A nanobody against a Flavobacteriaceae helix-turn-helix domain

A protein surface that mixes greasy side chains with charged ones is an awkward thing to bind. The nonpolar parts reward being covered, while charges and backbone groups resist giving up their water unless offered a partner. A helix-turn-helix type 11 domain-containing protein from Flavobacteriaceae poses this problem across helices, strands and loops.

The target sequence, possibly one domain of the full protein: MDIRVINKIHERILKESTGTPKELAYALNVSERTVYNYIKFMRLELKAPIIYNRIKDTYEYETICNINFIHIESF

The starting binder, a 122-residue nanobody: QVQLVESGGGLVQPGGSLRLSCAASGFTSDYYPMGWYRQAPGKQRELVARFFSESITKYADSVKGRFTISGDNAKNTVYLQMNSLKPEDTAVYYCNARDVESGPPPREYDYWGQGTQVTVSS

Computed backbone of the complex, before any changes:
Amino acid sequence: MDIRVINKIHERILKESTGTPKELAYALNVSERTVYNYIKFMRLELKAPIIYNRIKDTYEYETICNINFIHIESF
Amino acid sequence: QVQLVESGGGLVQPGGSLRLSCAASGFTSDYYPMGWYRQAPGKQRELVARFFSESITKYADSVKGRFTISGDNAKNTVYLQMNSLKPEDTAVYYCNARDVESGPPPREYDYWGQGTQVTVSS
């Protein structure tokens, strides 16, 4: 997992402006499968409270989430 | 088949304490954050607390400082420690698990337990 990509996803989720998984993949210049893999990693390994809002077509945090990139390096 | 089994409800005097437990089984997903909702007679069901990790939890304002949600490392069981109980806390308490699908399209499904009654009265 690339920490820089995780940070880009995190910032877009904070703004509630990721778009659909396909749109996010385009914005990040990765495949849609890669987006799903990053979301899965953030949920399972980083315990991020990510949900998908189908009305707004965006990923968002269900509660306040701070990702400390110093701690990510221990994975 | 997905099951959520609550326990720990009962009758308690104001200022008392109760500890609710909810055990999940039958999930094939690895990510199903759990929590507690409650519903008093004549009111809508409301969030009480959700557990995402030991460092990420969410509480309703009305219970902050009095209730604590916790879970085990396997995340198949969550607990709600309820202290300083008030008559206003009287409700049926429902365990919830939100199963989050990442696939196209991303979806979420809520699963509910049968509920456990909490009654706070003298």

Every structure and binding effect here is computed by a prediction model, not measured. Numbering runs sequentially along each chain, with no antibody scheme. Changes are always in the nanobody, in or around its binding loops CDR1, CDR2 and CDR3, and each candidate is built on the running best and compared with it.

The first candidate is P33->Y + E101->S + P104->D, spanning CDR1 and CDR3. The model cannot place the starting design reliably, so the old residues have no known partners. The candidate is predicted to bind more weakly. Its position is also uncertain, leaving no contacts to explain why.

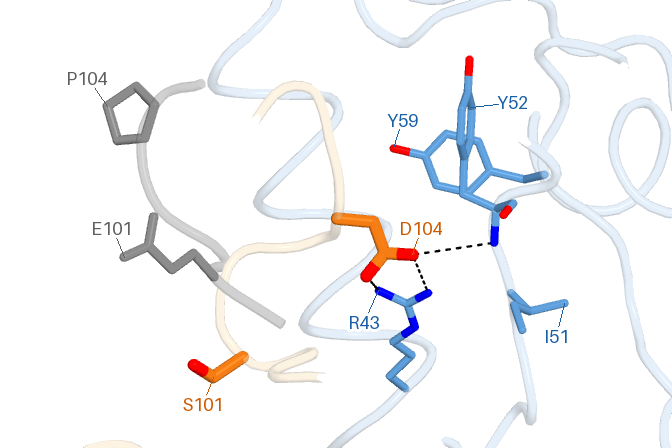
P104->D and E101->S near target R43, I51, Y52 and Y59, with the old binder laid onto the new pose, old side chains gray, new ones orange and target residues blue. Each close-up shows one of several predicted models, with close polar atoms joined by dashes; a bond that most other predictions lack is treated as absent in the text.

P104->D alone trades a rigid proline, with no assigned contact, for an acid. The calculation disfavors it, again without settling on a pose.

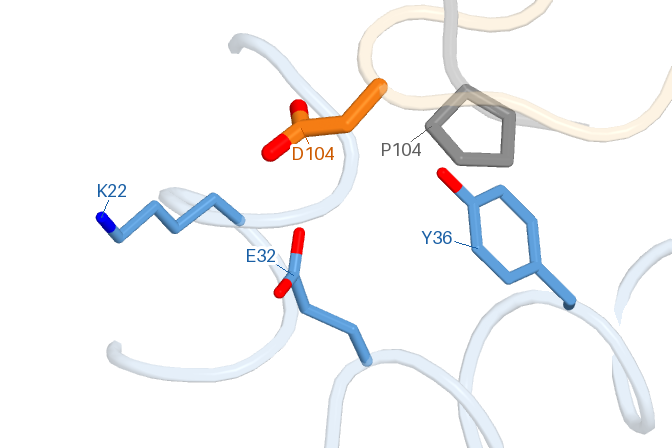
P104->D with target K22, E32 and Y36.

P33->Y + T57->N + P104->D alters an unplaced residue in each loop. Predicted binding is weaker, and there is still no dependable interface to interpret.

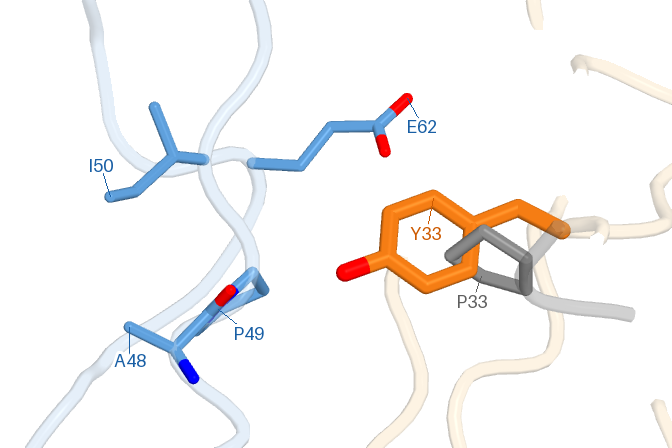
P33->Y with target A48, P49, I50 and E62.

E101->S by itself removes a CDR3 charge that has no known partner. Predicted binding is essentially unchanged, and the pose stays unresolved.

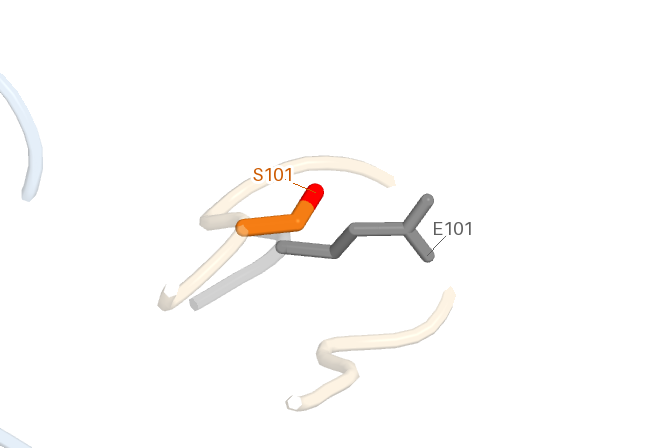
E101->S, with no target residue close enough to draw.

R98->V replaces another unplaced CDR3 charge with a small branched hydrocarbon. This is disfavored, with no trustworthy contacts to suggest a cause. The starting design remains the running best.

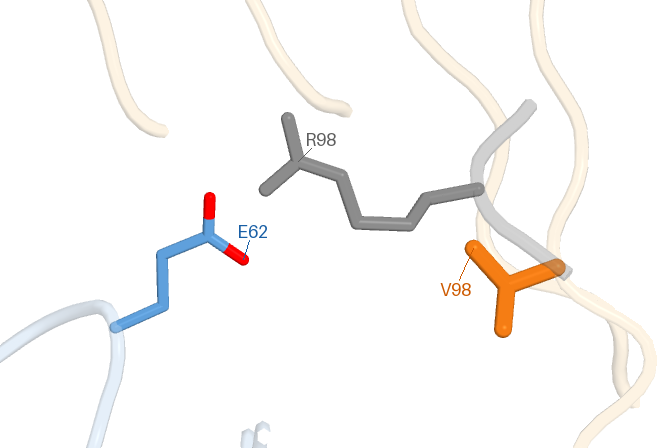
R98->V with target E62.

Y31->F + P33->Y + P106->E removes a hydroxyl and adds an aromatic ring in CDR1, and puts an acid in CDR3, all at positions without established contacts. It is predicted to bind more tightly and becomes the running best. A well-defined pose appears. F31 rests against the target's helical R43 and L44, while Y33 lies on I51 and hydrogen bonds to the target backbone at A48 and I50. E106 uses its own backbone to hydrogen bond with target R54. Tyrosine plausibly suits its spot by covering nonpolar surface while satisfying backbone groups, but the credit belongs to the three changes together.

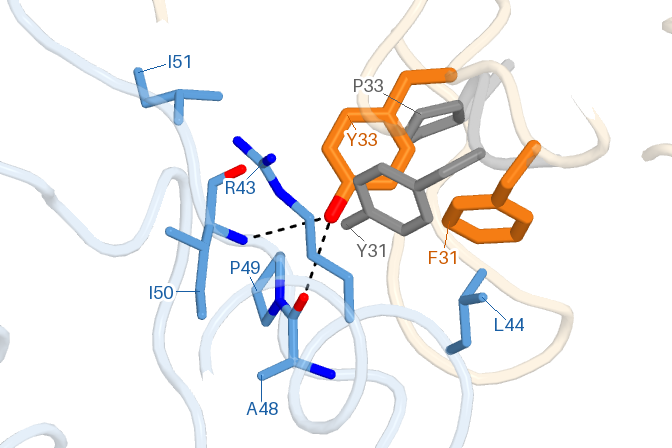
Y31->F and P33->Y with target R43, L44, A48, I50 and I51.

In F31->Y + R98->D + E106->D, the outgoing residues cover target R43 and L44, graze I51, and bond to R54, respectively. The calculation strongly disfavors the set, and the pose dissolves. The restored hydroxyl, the reversed charge or the shortened acid could each be responsible.

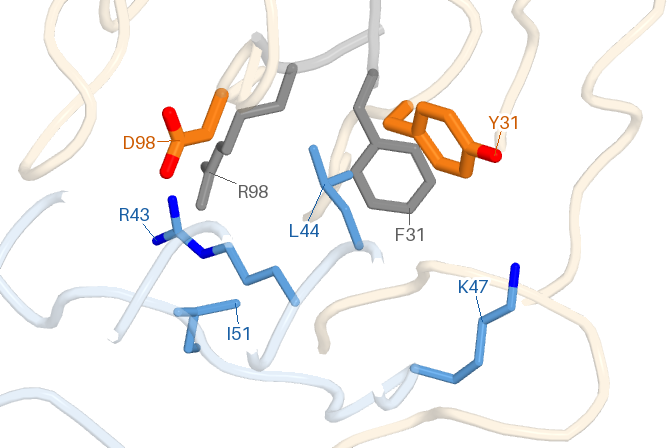
F31->Y and R98->D with target R43, L44, K47 and I51.

F52->I changes a CDR2 ring that sits against target P49 and E62. Binding is predicted to be much weaker, and the model no longer places the nanobody reliably. Isoleucine is hydrophobic too, so shape probably matters: a flat ring can lie against proline in a way a branched chain cannot.

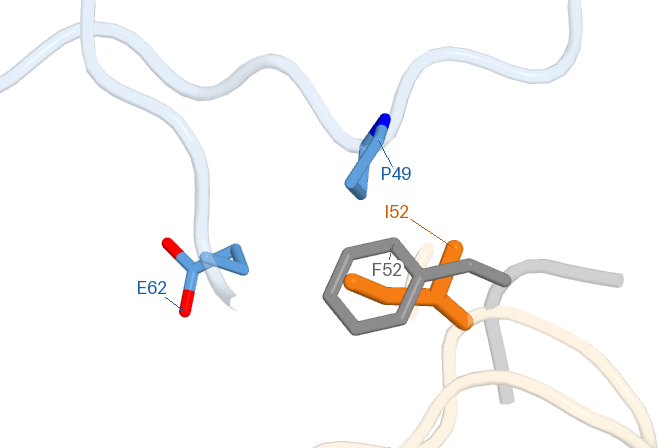
F52->I with target P49 and E62.

S53->G + E106->Y + R107->N affects a serine that brushes target K47, the glutamate bonded to R54, and an arginine at the fringe of R54. This is heavily disfavored and leaves the pose uncertain. Losing an acid near R54 may hurt, though a glycine could also loosen CDR2.

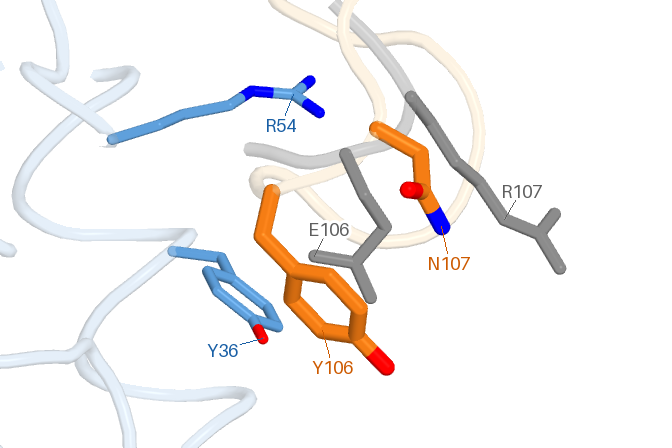
E106->Y and R107->N near target Y36 and R54, with the variant laid onto the earlier design's pose.

F52->W enlarges the ring that meets target P49 and E62. The candidate is predicted to bind more weakly, a smaller setback than with isoleucine, and it too lacks a settled pose. Together the two suggest a space that prefers an aromatic ring of phenylalanine's size.

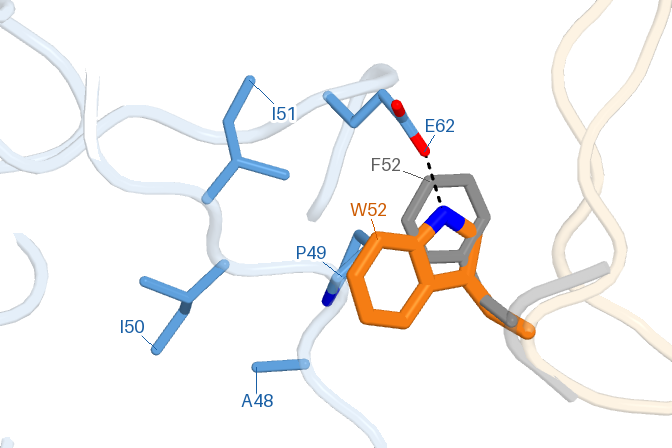
F52->W with target A48, P49, I50, I51 and E62.

I56->G + E101->I + E106->G replaces an isoleucine touching target P49, a glutamate that lies against K40 and forms a salt bridge with it, and the glutamate at R54. Predicted binding falls sharply and the pose is lost. Stripping nonpolar cover and two acids while adding flexible glycines offers several possible causes.

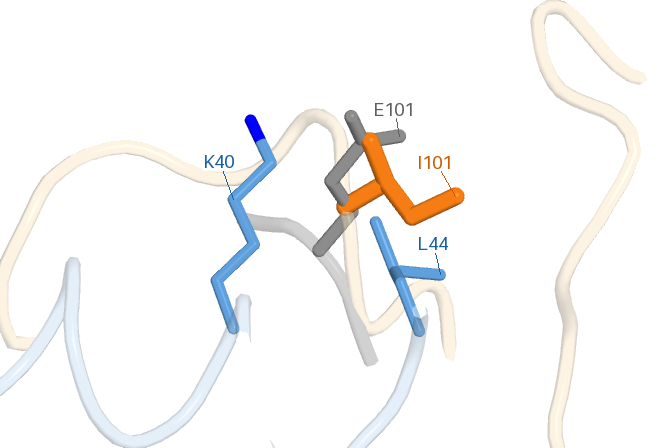
E101->I with target K40 and L44.

V100->L + P104->Y + E106->P reworks CDR3, where V100 leans on target R43 and hydrogen bonds to it through the backbone, P104 touches Y36, and E106 bonds to R54. The calculation is strongly against it, and no reliable pose survives. Bulkier side chains may crowd the helix, or the new proline may bend the loop away.

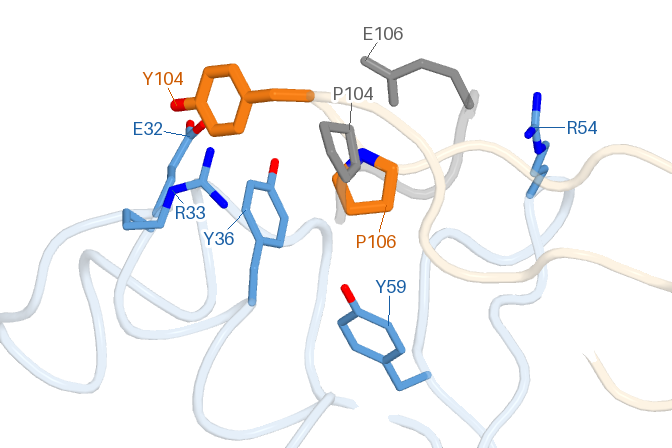
P104->Y and E106->P near target Y36, R54 and Y59, with the variant laid onto the earlier design's pose.

G103->P changes a glycine that only skims target Y36. It is predicted to bind far more weakly, with no clear placement. So slight a contact hardly explains this. More likely the loop needs a backbone shape that glycine allows and proline forbids.

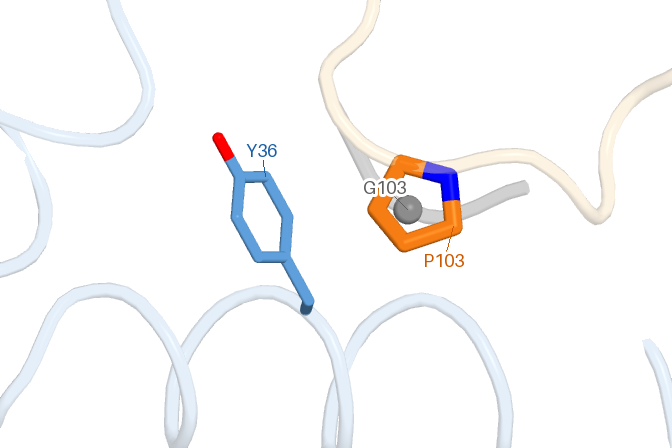
G103->P with target Y36.

F31->W puts a larger ring where phenylalanine covers target R43 and L44. The change is disfavored, although the pose holds. W31 keeps L44 but loses R43, and new contacts from binder R50 to target E62 and binder I56 to target K47 do not make up the difference. Phenylalanine seems to fit this stretch of helix better.

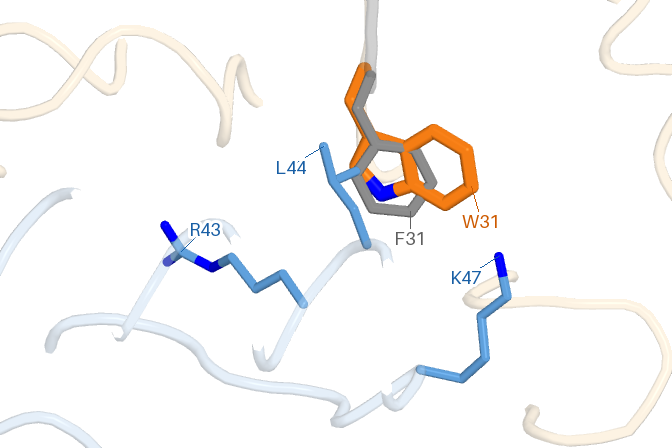
F31->W with target R43, L44 and K47.

P104->D is now applied to a design in which the proline rests on target Y36. It is predicted to bind much more tightly and becomes the running best. D104 stays against Y36 and adds a hydrogen bond to it. Neighboring G103 gains a backbone hydrogen bond to target Y59, and P105 settles onto that ring, while E101 gives up its packing and salt bridge with K40. Aspartate probably both supplies a polar partner and frees the loop to reseat. The same change was disfavored in the starting design, so its value appears to depend on an interface already being in place.

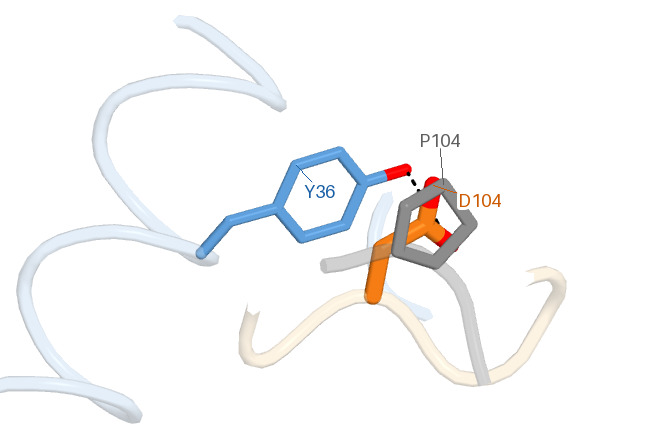
P104->D with target Y36.

Y33->N shrinks the tyrosine that now lies against target R43 and I51 and bonds to the backbone of A48 and I50. Predicted binding is far weaker, and the pose becomes unreliable. Asparagine can form hydrogen bonds, but presumably lacks the reach and broad face to do both jobs.

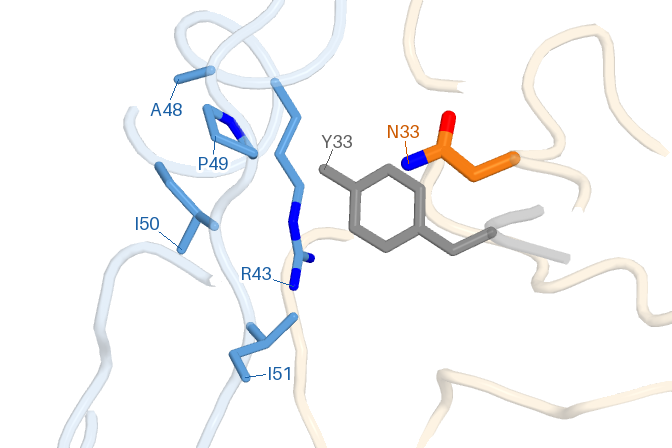
Y33->N with target R43, A48, I50 and I51.

F31->W + R50->K + V100->E replaces two residues that contact target R43, with F31 also covering L44, and a CDR2 arginine that forms a salt bridge with E62. The combination is strongly disfavored and cannot be placed with confidence. Tryptophan was already unhelpful alone, and disturbing the other two contacts may compound that.

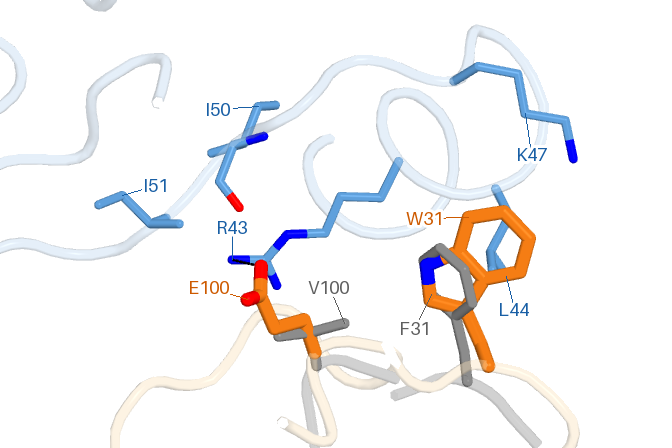
F31->W and V100->E with target R43, L44, K47, I50 and I51.

T57->N swaps a CDR2 residue that lies just within reach of target T63. The calculation favors it, making it the running best. N57 is equally peripheral, but binder R50 now presses against E62 and binder K58 against T63. The benefit seems indirect, perhaps a small shift in how CDR2 sits.

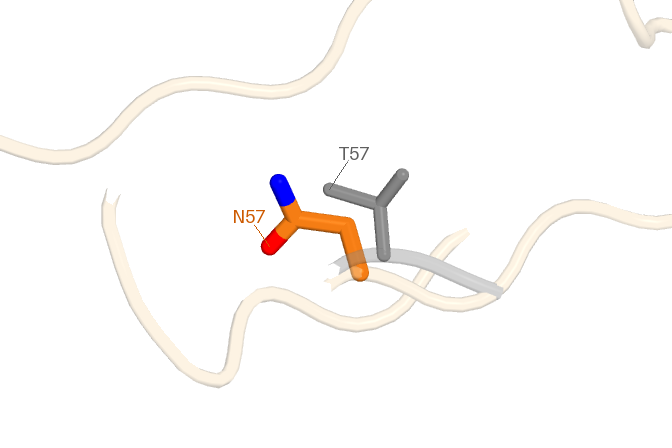
T57->N, with no target residue close enough to draw.

E101->R reverses a charge that by now only grazes target K40. This candidate is predicted to bind more weakly. R101 remains at the edge of K40, and binder K58 loses its contact with T63. Repulsion between positive charges is plausible, though the local contacts explain little.

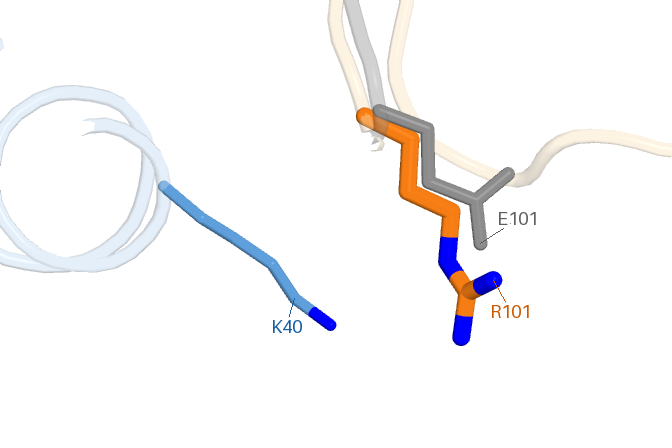
E101->R with target K40.

The best design overall carries Y31->F + P33->Y + T57->N + P104->D + P106->E. It has a confidently modelled interface and is predicted to bind far more tightly than the start.

Its sequence: QVQLVESGGGLVQPGGSLRLSCAASGFTSDFYYMGWYRQAPGKQRELVARFFSESINKYADSVKGRFTISGDNAKNTVYLQMNSLKPEDTAVYYCNARDVESGDPEREYDYWGQGTQVTVSS

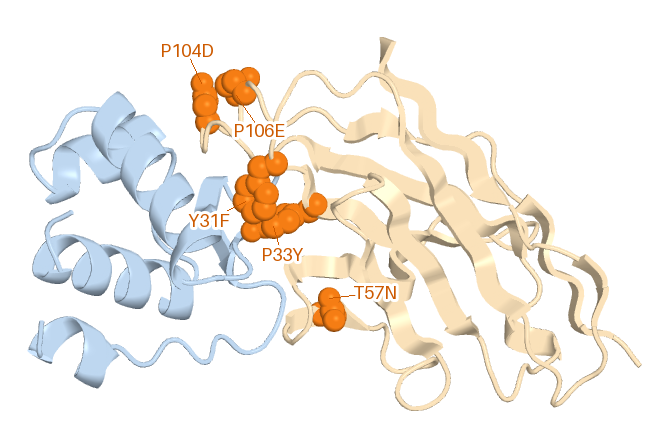
The whole final complex, with the target pale blue, the binder pale orange and side chains that differ from the start as orange spheres.

On this target, the predictions favor aromatic rings of particular sizes: binder F31 over target R43 and L44, F52 over P49, I51 and E62, and Y33 against R43 and I51, with a hydrogen bond to the A48 backbone. Binder I56 adds nonpolar cover at K47 and P49. Complementary charges surround these contacts in the model, pairing binder R50 with target E62, E106 with R54, and E108 with R43, though no candidate tests those pairs singly.

In CDR3, the calculation favors a small acid at 104 to hydrogen bond with target Y36 once the binder is docked. Beside it, glycine at 103 bonds to Y59, and proline at 105 lies among P21, Y52 and Y59, while V100 holds R43. In CDR2, asparagine at 57 appears to help its neighbors reach E62 and T63. The predictions argue against tryptophan at 31 or 52, trading the ring at 33 or 52 for a smaller side chain, proline at 103, and arginine at 101 beside the target's K40.